Interviewer: The starting design is a nanobody against an addiction module antitoxin.

Target sequence: MTDLPLIQVIVSPTFNRNLRTLAKKYRSIRNDIQPIIEQLTRGELPGDRIAGVGYAVFKLRVRNSDTQKGKSGGYRLIYYVQTATGIILLTLYTKSEQVDIAAEDIQNIITEYEQQQSEDREDI

Starting nanobody: QLQLVESGGGLVQAGGSMRLSCAASGFRDINQFGWHRQAPGKQRELVAKILVFVTVYDDSVKGRFTISRDNTKNTVYLQMNSLKVEDTAVYYCAAGVFRRGRPRTYWGQGTQVTVSS

Backbone model:
């Protein structure tokens, strides 16, 4: 008998803030992101791995259904595969806000996030 | 103490409805809930999962089952309609949390659902 692991998708505070800010301008953003969450929950890893960060971090382009532009004008979603069952949504932005994110910035975000989660342990 | 307590299982005729509940106590932050089931001689399989703004269903239950959660009670529900004999299984509640920087899954003890023809 094998217990199937529950794949966890964690919305980081940074991602949540990005999402709330973008949602003020793009009302369909949650619908645009929904298919990505479904893919991650099934264990699929869409997008391209970012080289040079030392972590399993992926970047993918998500269509912004509130604009006339295709994927090149849509959202950029960055996620981190922390474990086989733990995926963290790190950041979300548009091309007009940020052309790209540096590997060092991604490394710093992950390191601090993991340190905070370890130090904020809940007592049993 | 961390606990998941399922309730609502039992015997039901095919075509009937049943609602399962799972109350979580002692958890600070539950990232997601899931319902899984295991029929005799089979592996445990995912039935439904609920995250912040996403639900995921196995194809065999889409349109018949609905997962929902009440964050004020830390409780997850599975409404099962149009039940079939093949839905007979032990149904397990699962809670996904992040503890000490790692994803952890906690399981309930299960509740039997038996669908008779």
């Amino acid at each position: 008998m094998t217990d199937l692991p529950l794949i966890q998708v964690i919305v980081s505070p940074t991602f949540n803030r990005n999402l709330r800010t973008l949602a003020k301008k793009y009302r369909s953003i949650r619908n645009d992101i929904q298919p990505i969450i479904e893919q991650l929950t099934r264990g699929e890893l869409p997008g391209d791995r970012i080289a040079g960060v030392g972590y399993a971090v992926f970047k993918l382009r998500v269509r912004n259904s509130d604009t006339q532009k295709g994927k090149s004008g849509g959202y950029r979603l960055i996620y981190y595969v922390q474990t086989a069952t733990g995926i963290i949504l790190l950041t979300l932005y548009t091309k007009s806000e940020q052309v790209d994110i540096a590997a060092e910035d991604i490394q710093n975000i992950i390191t601090e996030y993991e340190q905070q989660q370890s130090e904020d342990r809940e007592d049993i | 103490q961390l606990q998941l307590v399922e309730s609502g299982g039992g015997l039901v005729q095919a075509g009937g409805s049943m609602r399962l509940s799972c109350a979580a106590s002692g958890f600070r932050d539950i990232n997601q809930f899931g319902w899984h089931r295991q029929a005799p001689g089979k592996q445990r399989e995912l039935v439904a999962k609920i995250l912040v703004f996403v639900t995921v269903y196995d194809d065999s239950v889409k349109g018949r089952f609905t997962i929902s959660r009440d964050n004020t009670k830390n409780t997850v529900y599975l409404q099962m309609n149009s039940l079939k004999v093949e839905d007979t299984a032990v149904y397990y509640c699962a809670a996904g949390v992040f503890r000490r920087g790692r994803p952890r899954t906690y399981w309930g003890q299960g509740t039997q659902v038996t669908v008779s023809s």

How does it sit on the target?

Designer: Every structure and binding outcome discussed here is computed rather than measured. Numbering is sequential along each chain, with no antibody scheme. In the binder's CDR1 loop, Asn31 and Gln32 lie against target strand residues Ile10 and Gln8. In CDR2, Leu51 meets target Val9, while Phe53 and Val54 rest on the target helix around Ile37. CDR3 makes backbone hydrogen bonds to target Gln8 and Gln82, and sets Phe98 against target Ile10, Gln82 and Ile88.

Interviewer: Taking that design as the parent, what does A95I in CDR3 do?

Designer: It is predicted to be tolerated, without a gain, so the parent stays. Ala95 only grazes target Leu6, and isoleucine finds no lasting partner. The binder shifts: CDR1 gains hydrogen bonds to the backbone of target Val9 and Val11, while CDR3 gives up contacts with target Leu6 and Gln8. These changes may offset each other.

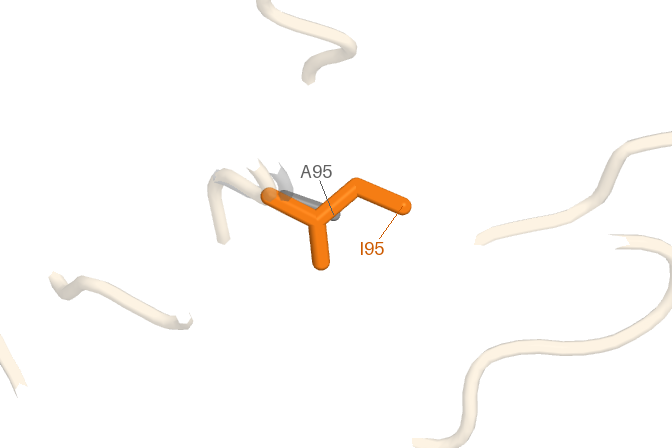
A95I, with the old binder laid onto the new pose, the old side chain gray and the new one orange; target residues, blue in the close-ups, are too distant to appear here. Throughout, dashed lines are the polar contacts of just the one model drawn; the text follows the consensus of the predictions, so the two can differ.

Interviewer: And F53W, in CDR2?

Designer: Predicted binding is improved, and this mutant becomes the parent. Phenylalanine leans on target Ile37, whereas tryptophan reaches target Leu19, Arg30 and Ile33 and hydrogen-bonds to the Arg30 backbone. Its larger ring and NH donor probably suit this helical patch. Binder Gln32 also gains a hydrogen bond to the backbone of target Val9.

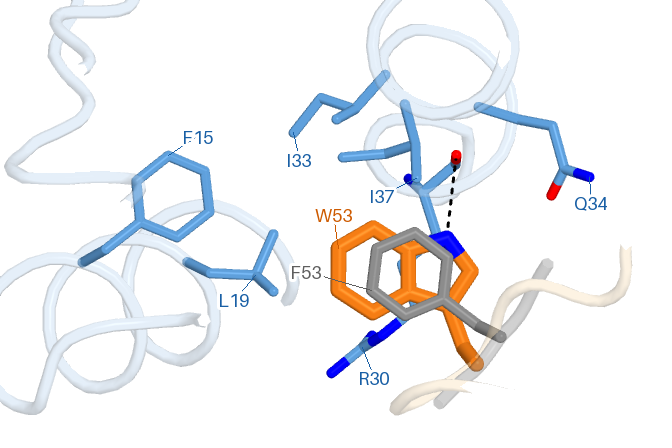
F53W with target Leu19, Arg30, Ile33 and Ile37.

Interviewer: What happens with N31M in CDR1?

Designer: It is computed to be strongly unfavorable. In the parent, Asn31 touches target Ile10 and hydrogen-bonds to target Gln8 and the Val9 backbone. The mutant cannot be placed reliably, plausibly because methionine lacks the amide that makes those bonds. Asn31 stays.

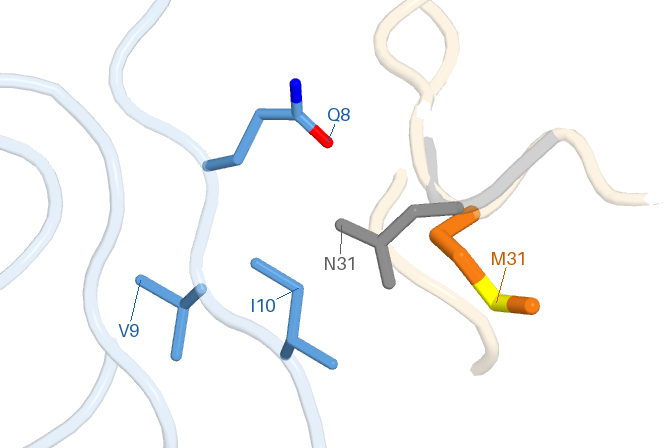
N31M beside target Gln8, Val9 and Ile10.

Interviewer: How does F98N in CDR3 fare?

Designer: Predicted binding is essentially unchanged, and Phe98 is kept. The parent's ring lies against target Ile10, Gln82, Ile88, Tyr113 and Gln117. Asparagine retains the Ile10 contact and hydrogen-bonds to Tyr113 and Gln117, so polar bonds seem to compensate for lost packing.

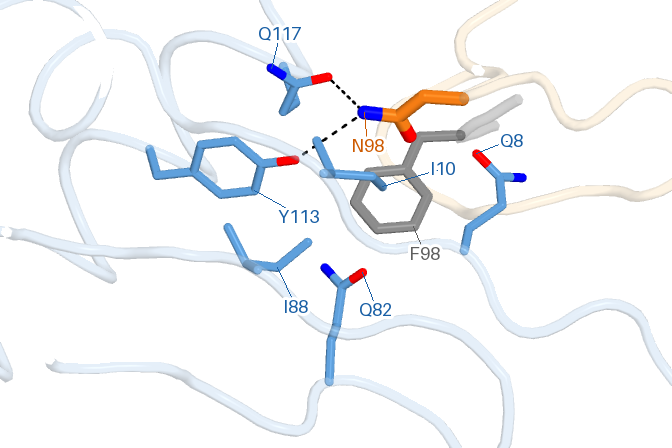
F98N with target Ile10, Gln82, Ile88, Tyr113 and Gln117.

Interviewer: What about R28Q in CDR1?

Designer: This mutation is predicted to be tolerated, but is not carried forward. Arg28 sits near target Arg121, another positive charge, while glutamine has no stable contact. Removing that possible repulsion brings no evident benefit.

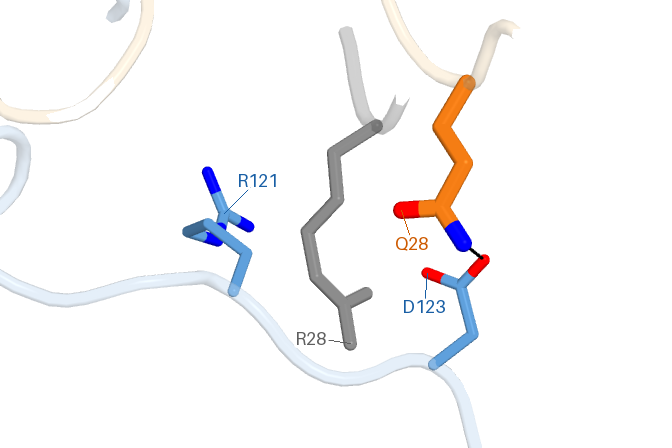
R28Q with target Arg121 and Asp123.

Interviewer: And R102T in CDR3?

Designer: It is computed to be neutral, leaving the parent as it is. Arg102 merely brushes target Gln82 and Thr83, and threonine makes no persistent contact. The side chain here probably contributes little.

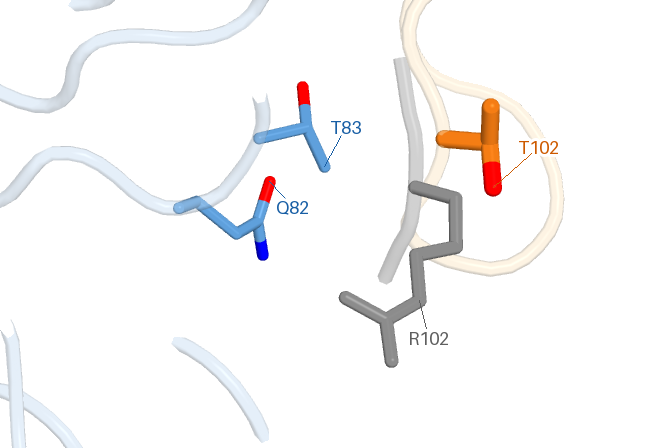
R102T with target Gln82 and Thr83.

Interviewer: What does N31Y do in CDR1?

Designer: Predicted binding is sharply reduced, so Asn31 remains. No dependable binding arrangement emerges. Tyrosine can form hydrogen bonds, but its hydroxyl sits at the end of a bulky ring. Together with N31M, this suggests that target Gln8 and the Val9 backbone suit a short polar partner.

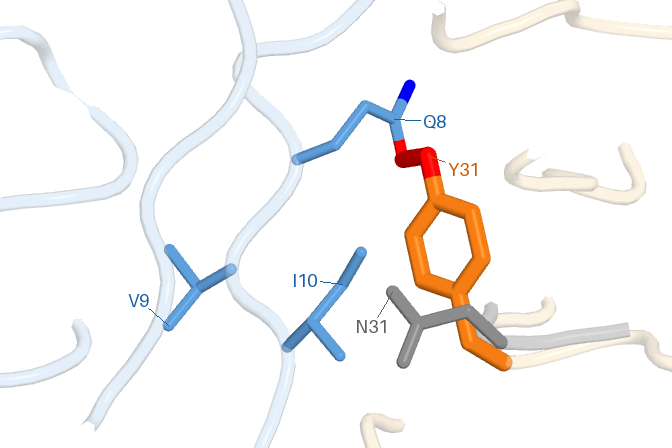
N31Y beside target Gln8, Val9 and Ile10.

Interviewer: How about F98P, R100W and P103R together in CDR3?

Designer: The combination is predicted to be severely damaging and is dropped. It removes the Phe98 ring and the Pro103 ring, which rests on target Gln8 and Gly86; Arg100 only skims target Gln117, Ser118 and Asp120. Adding one proline and removing another could reshape the loop, but the mutant's placement is uncertain and no single mutation can be blamed.

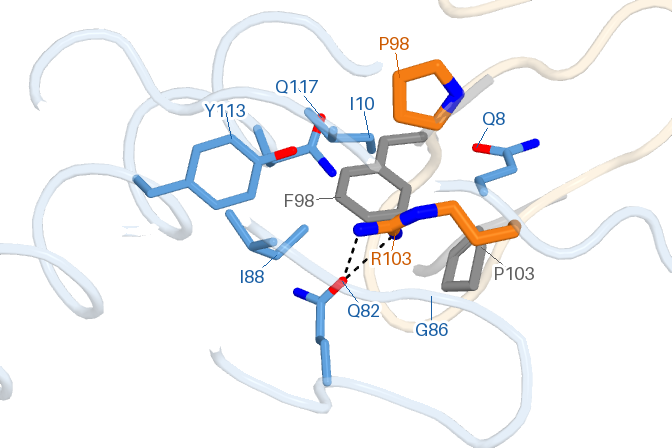
P103R and F98P with target Gln8, Ile10, Gly86, Ile88 and Tyr113.

Interviewer: What comes of R28D in CDR1?

Designer: It is computed to be unfavorable, and Arg28 stays. A negative charge might be expected to attract target Arg121, yet aspartate finds no steady partner. Elsewhere, binder Gln32 loses its hydrogen bond to the backbone of target Val9. That loss may matter, though the contacts do not explain how it arises.

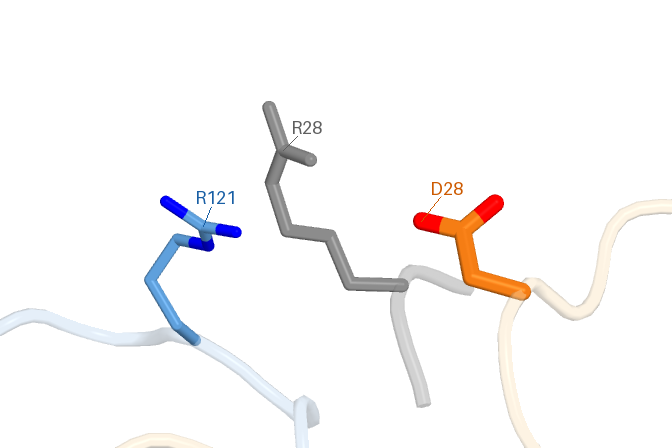
R28D with target Arg121.

Interviewer: And V52I in CDR2?

Designer: This is predicted to be advantageous, giving a new parent. Valine hardly reaches target Val11, while isoleucine, one carbon larger, settles against both Val9 and Val11. Binder Trp53 also picks up target Ile37. The added bulk appears to fill a hydrophobic gap.

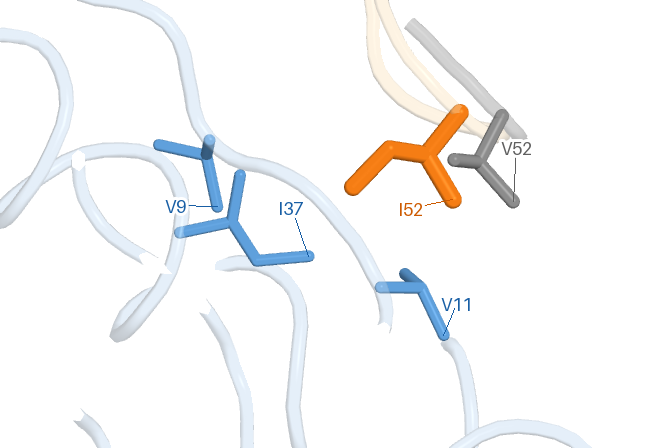
V52I with target Val9, Val11 and Ile37.

Interviewer: What about I52V, W53E and V56T, all in CDR2?

Designer: Predicted binding is greatly reduced, and the parent stands. The mutant has no trustworthy placement. It shortens Ile52, replaces the Trp53 ring with a carboxylate, and alters Val56, which lightly touches target Glu38 and Thr41. A charge facing target Leu19, Ile33 and Ile37 is a plausible cost, but its effect is not isolated.

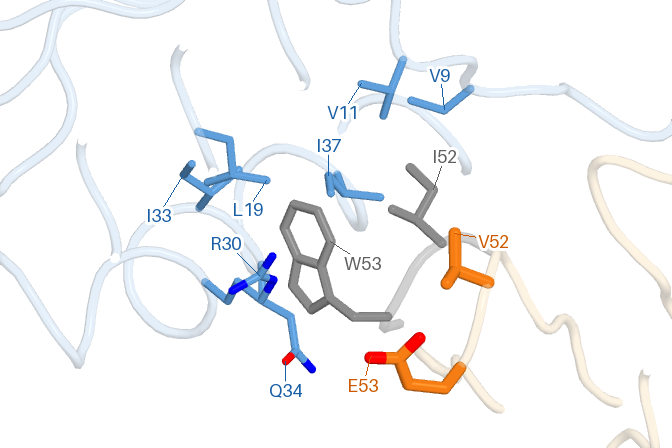
W53E and I52V with target Val9, Val11, Leu19, Arg30, Ile33 and Ile37.

Interviewer: How does Q32Y in CDR1 turn out?

Designer: It is computed to be highly unfavorable, so Gln32 is retained. That glutamine lies against target Leu6 and Gln8 and hydrogen-bonds to the backbone of target Ile7 and Val9. With tyrosine, the complex cannot be modelled with confidence. A rigid ring probably cannot reproduce the amide's bonds along the strand.

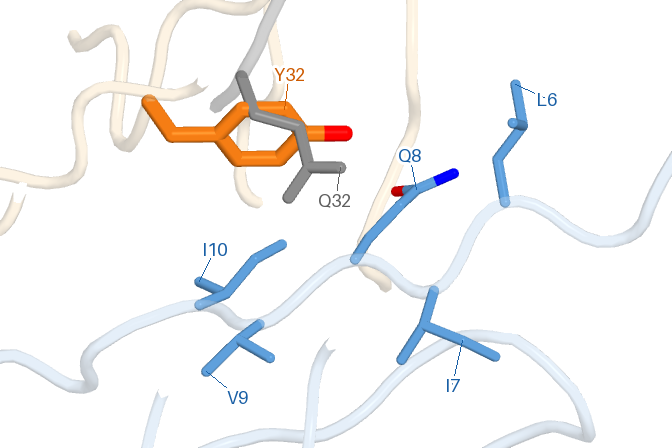
Q32Y beside target Leu6, Ile7, Gln8 and Val9.

Interviewer: And L51M in CDR2?

Designer: Predicted binding is reduced, and the parent keeps leucine. Leu51 spans target Val9 and Ile37, while methionine holds only Val9. Binder Trp53 gains target Val11 but loses Ile37 and its bond to the Arg30 backbone, and binder Val54 loses target Gln34. The longer, unbranched chain may unsettle CDR2, despite a new contact between binder Phe98 and target Gly86.

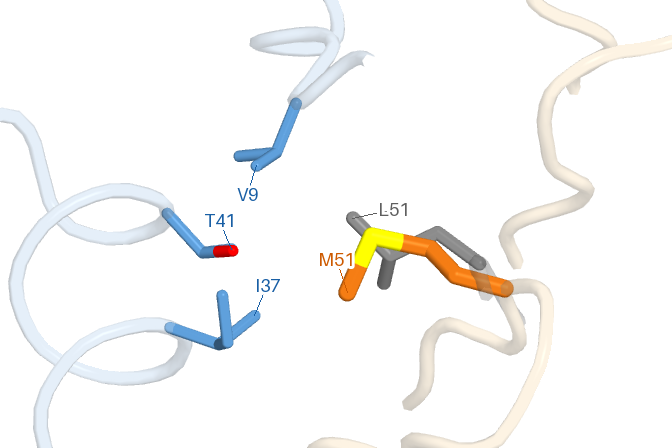
L51M with target Val9, Ile37 and Thr41.

Interviewer: What does F98R do in CDR3?

Designer: It is predicted to be tolerated, and the parent is unchanged. Arginine keeps the contact with target Ile10, hydrogen-bonds to target Gln82, Tyr113 and Gln117, and forms a salt bridge with target Asp123. Losing the ring's contact with target Ile88, and stripping water from a charged group, may cancel those gains.

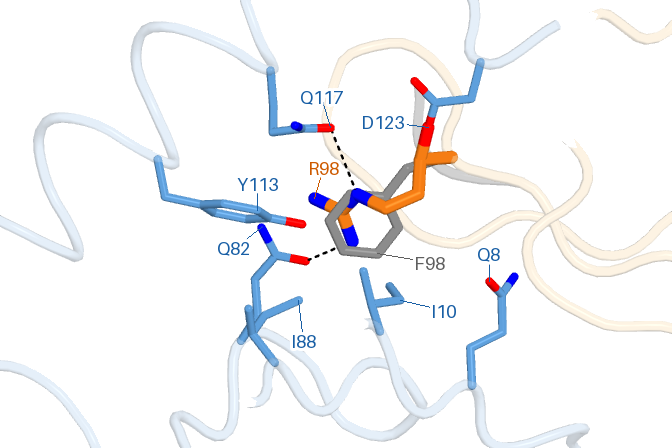
F98R with target Ile10, Gln82, Tyr113, Gln117 and Asp123.

Interviewer: How about L51R in CDR2, with F98L and P103Q in CDR3?

Designer: Together they are predicted to be very damaging, and none is kept. There is no reliable model of the mutant's contacts. Arginine brings a charge to where Leu51 meets target Val9 and Ile37, while CDR3 loses an aromatic ring and a stiffening proline. Any of these could contribute.

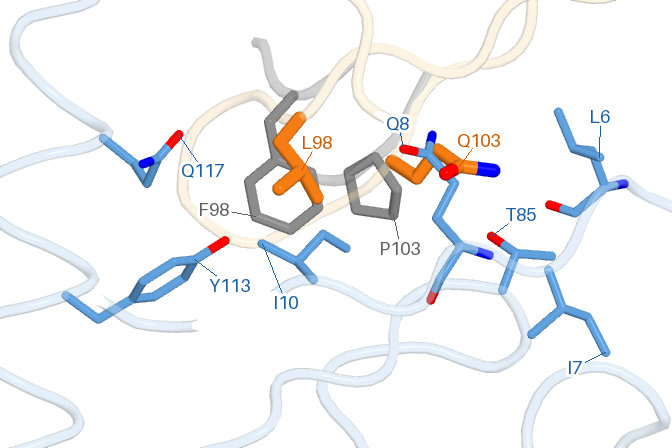
F98L and P103Q with target Gln8, Ile10, Thr85, Tyr113 and Gln117.

Interviewer: And G96K in CDR3?

Designer: Predicted binding is steeply reduced, so glycine stays. Gly96 makes only glancing contact with target Leu6 and Gln8, yet the lysine mutant finds no convincing position. Those contacts alone do not explain it; there may be no room for a long side chain, or the loop may need glycine's flexibility.

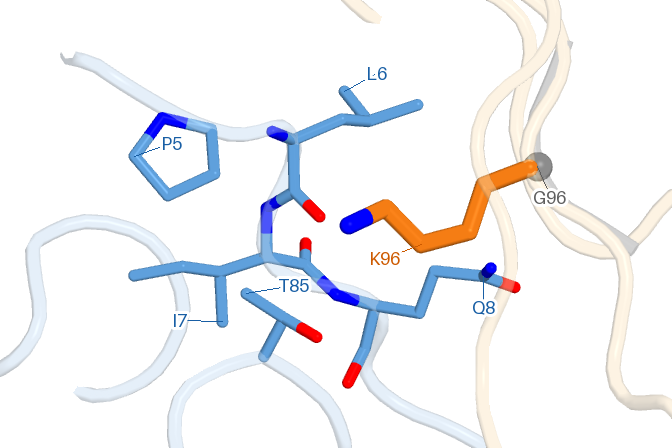
G96K with target Pro5, Leu6, Ile7 and Gln8.

Interviewer: How about L51V in CDR2, with F98Y and R104S in CDR3?

Designer: The combination is computed to be favorable and becomes the parent. Val51 preserves leucine's contacts with target Val9 and Ile37. Tyr98 keeps the ring against target Ile10, Ile88, Tyr113 and Gln117 and adds hydrogen bonds to target Gln82 and Tyr113. Ser104 bonds to target Gln8 through its backbone, as arginine does, while binder Lys49 loses a hydrogen bond to the backbone of target Ile7. Tyrosine's new bonds may help, but the credit belongs to the set.

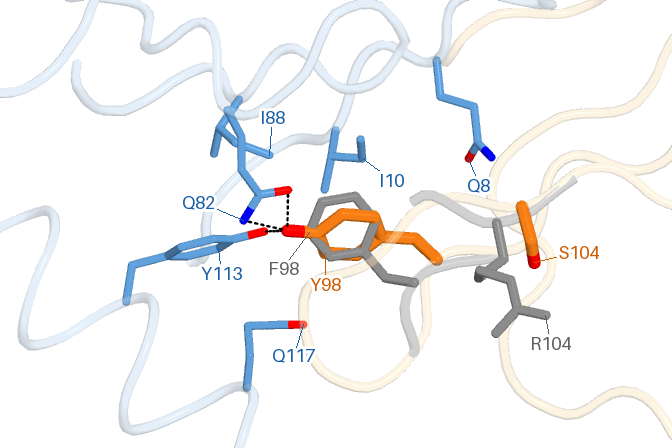
F98Y and R104S with target Gln8, Ile10, Gln82, Ile88 and Tyr113.

Interviewer: Which design is best overall?

Designer: The one carrying L51V, V52I, F53W, F98Y and R104S. Its predicted binding is far better than the starting design's, with moderate confidence in the modelled interface.

Final nanobody: QLQLVESGGGLVQAGGSMRLSCAASGFRDINQFGWHRQAPGKQRELVAKIVIWVTVYDDSVKGRFTISRDNTKNTVYLQMNSLKVEDTAVYYCAAGVYRRGRPSTYWGQGTQVTVSS

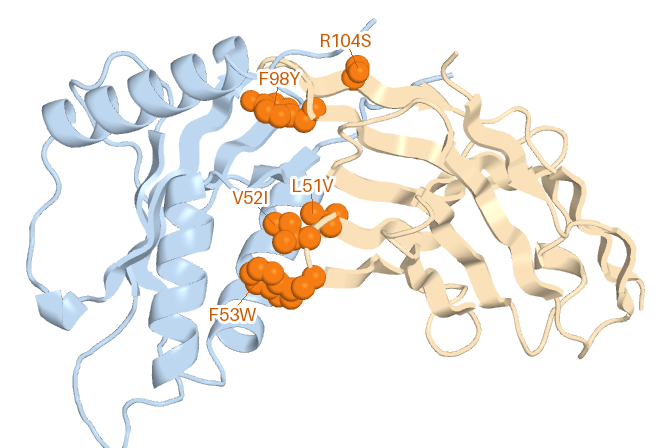
The whole final complex, with the target pale blue, the binder pale orange and the side chains that differ from the start as orange spheres.

Interviewer: So what does this target want from a binder?

Designer: The predictions favor hydrophobic CDR2 side chains covering target Val9, Val11 and the neighboring helical surface. That means branched valine or leucine at binder position 51, isoleucine at 52, and tryptophan at 53, where the ring can also bond to the backbone of target Arg30.

Along the target stretch from Ile7 to Val9, they favor the amides of binder Asn31 and Gln32, supported by backbone hydrogen bonds from binder positions 97 and 104. Position 98 is more permissive: phenylalanine, asparagine and arginine fare alike, while the best design has tyrosine, combining packing with hydrogen bonds. Binder positions 28, 95 and 102 accept some change without benefit, though aspartate at 28 is computed to be unfavorable.

The predictions argue against bulky replacements at binder positions 31 and 32, methionine at 51 and lysine in place of Gly96. They also suggest caution with charges at 51 or 53 and with adding or removing CDR3 prolines, although that evidence comes only from combined mutations.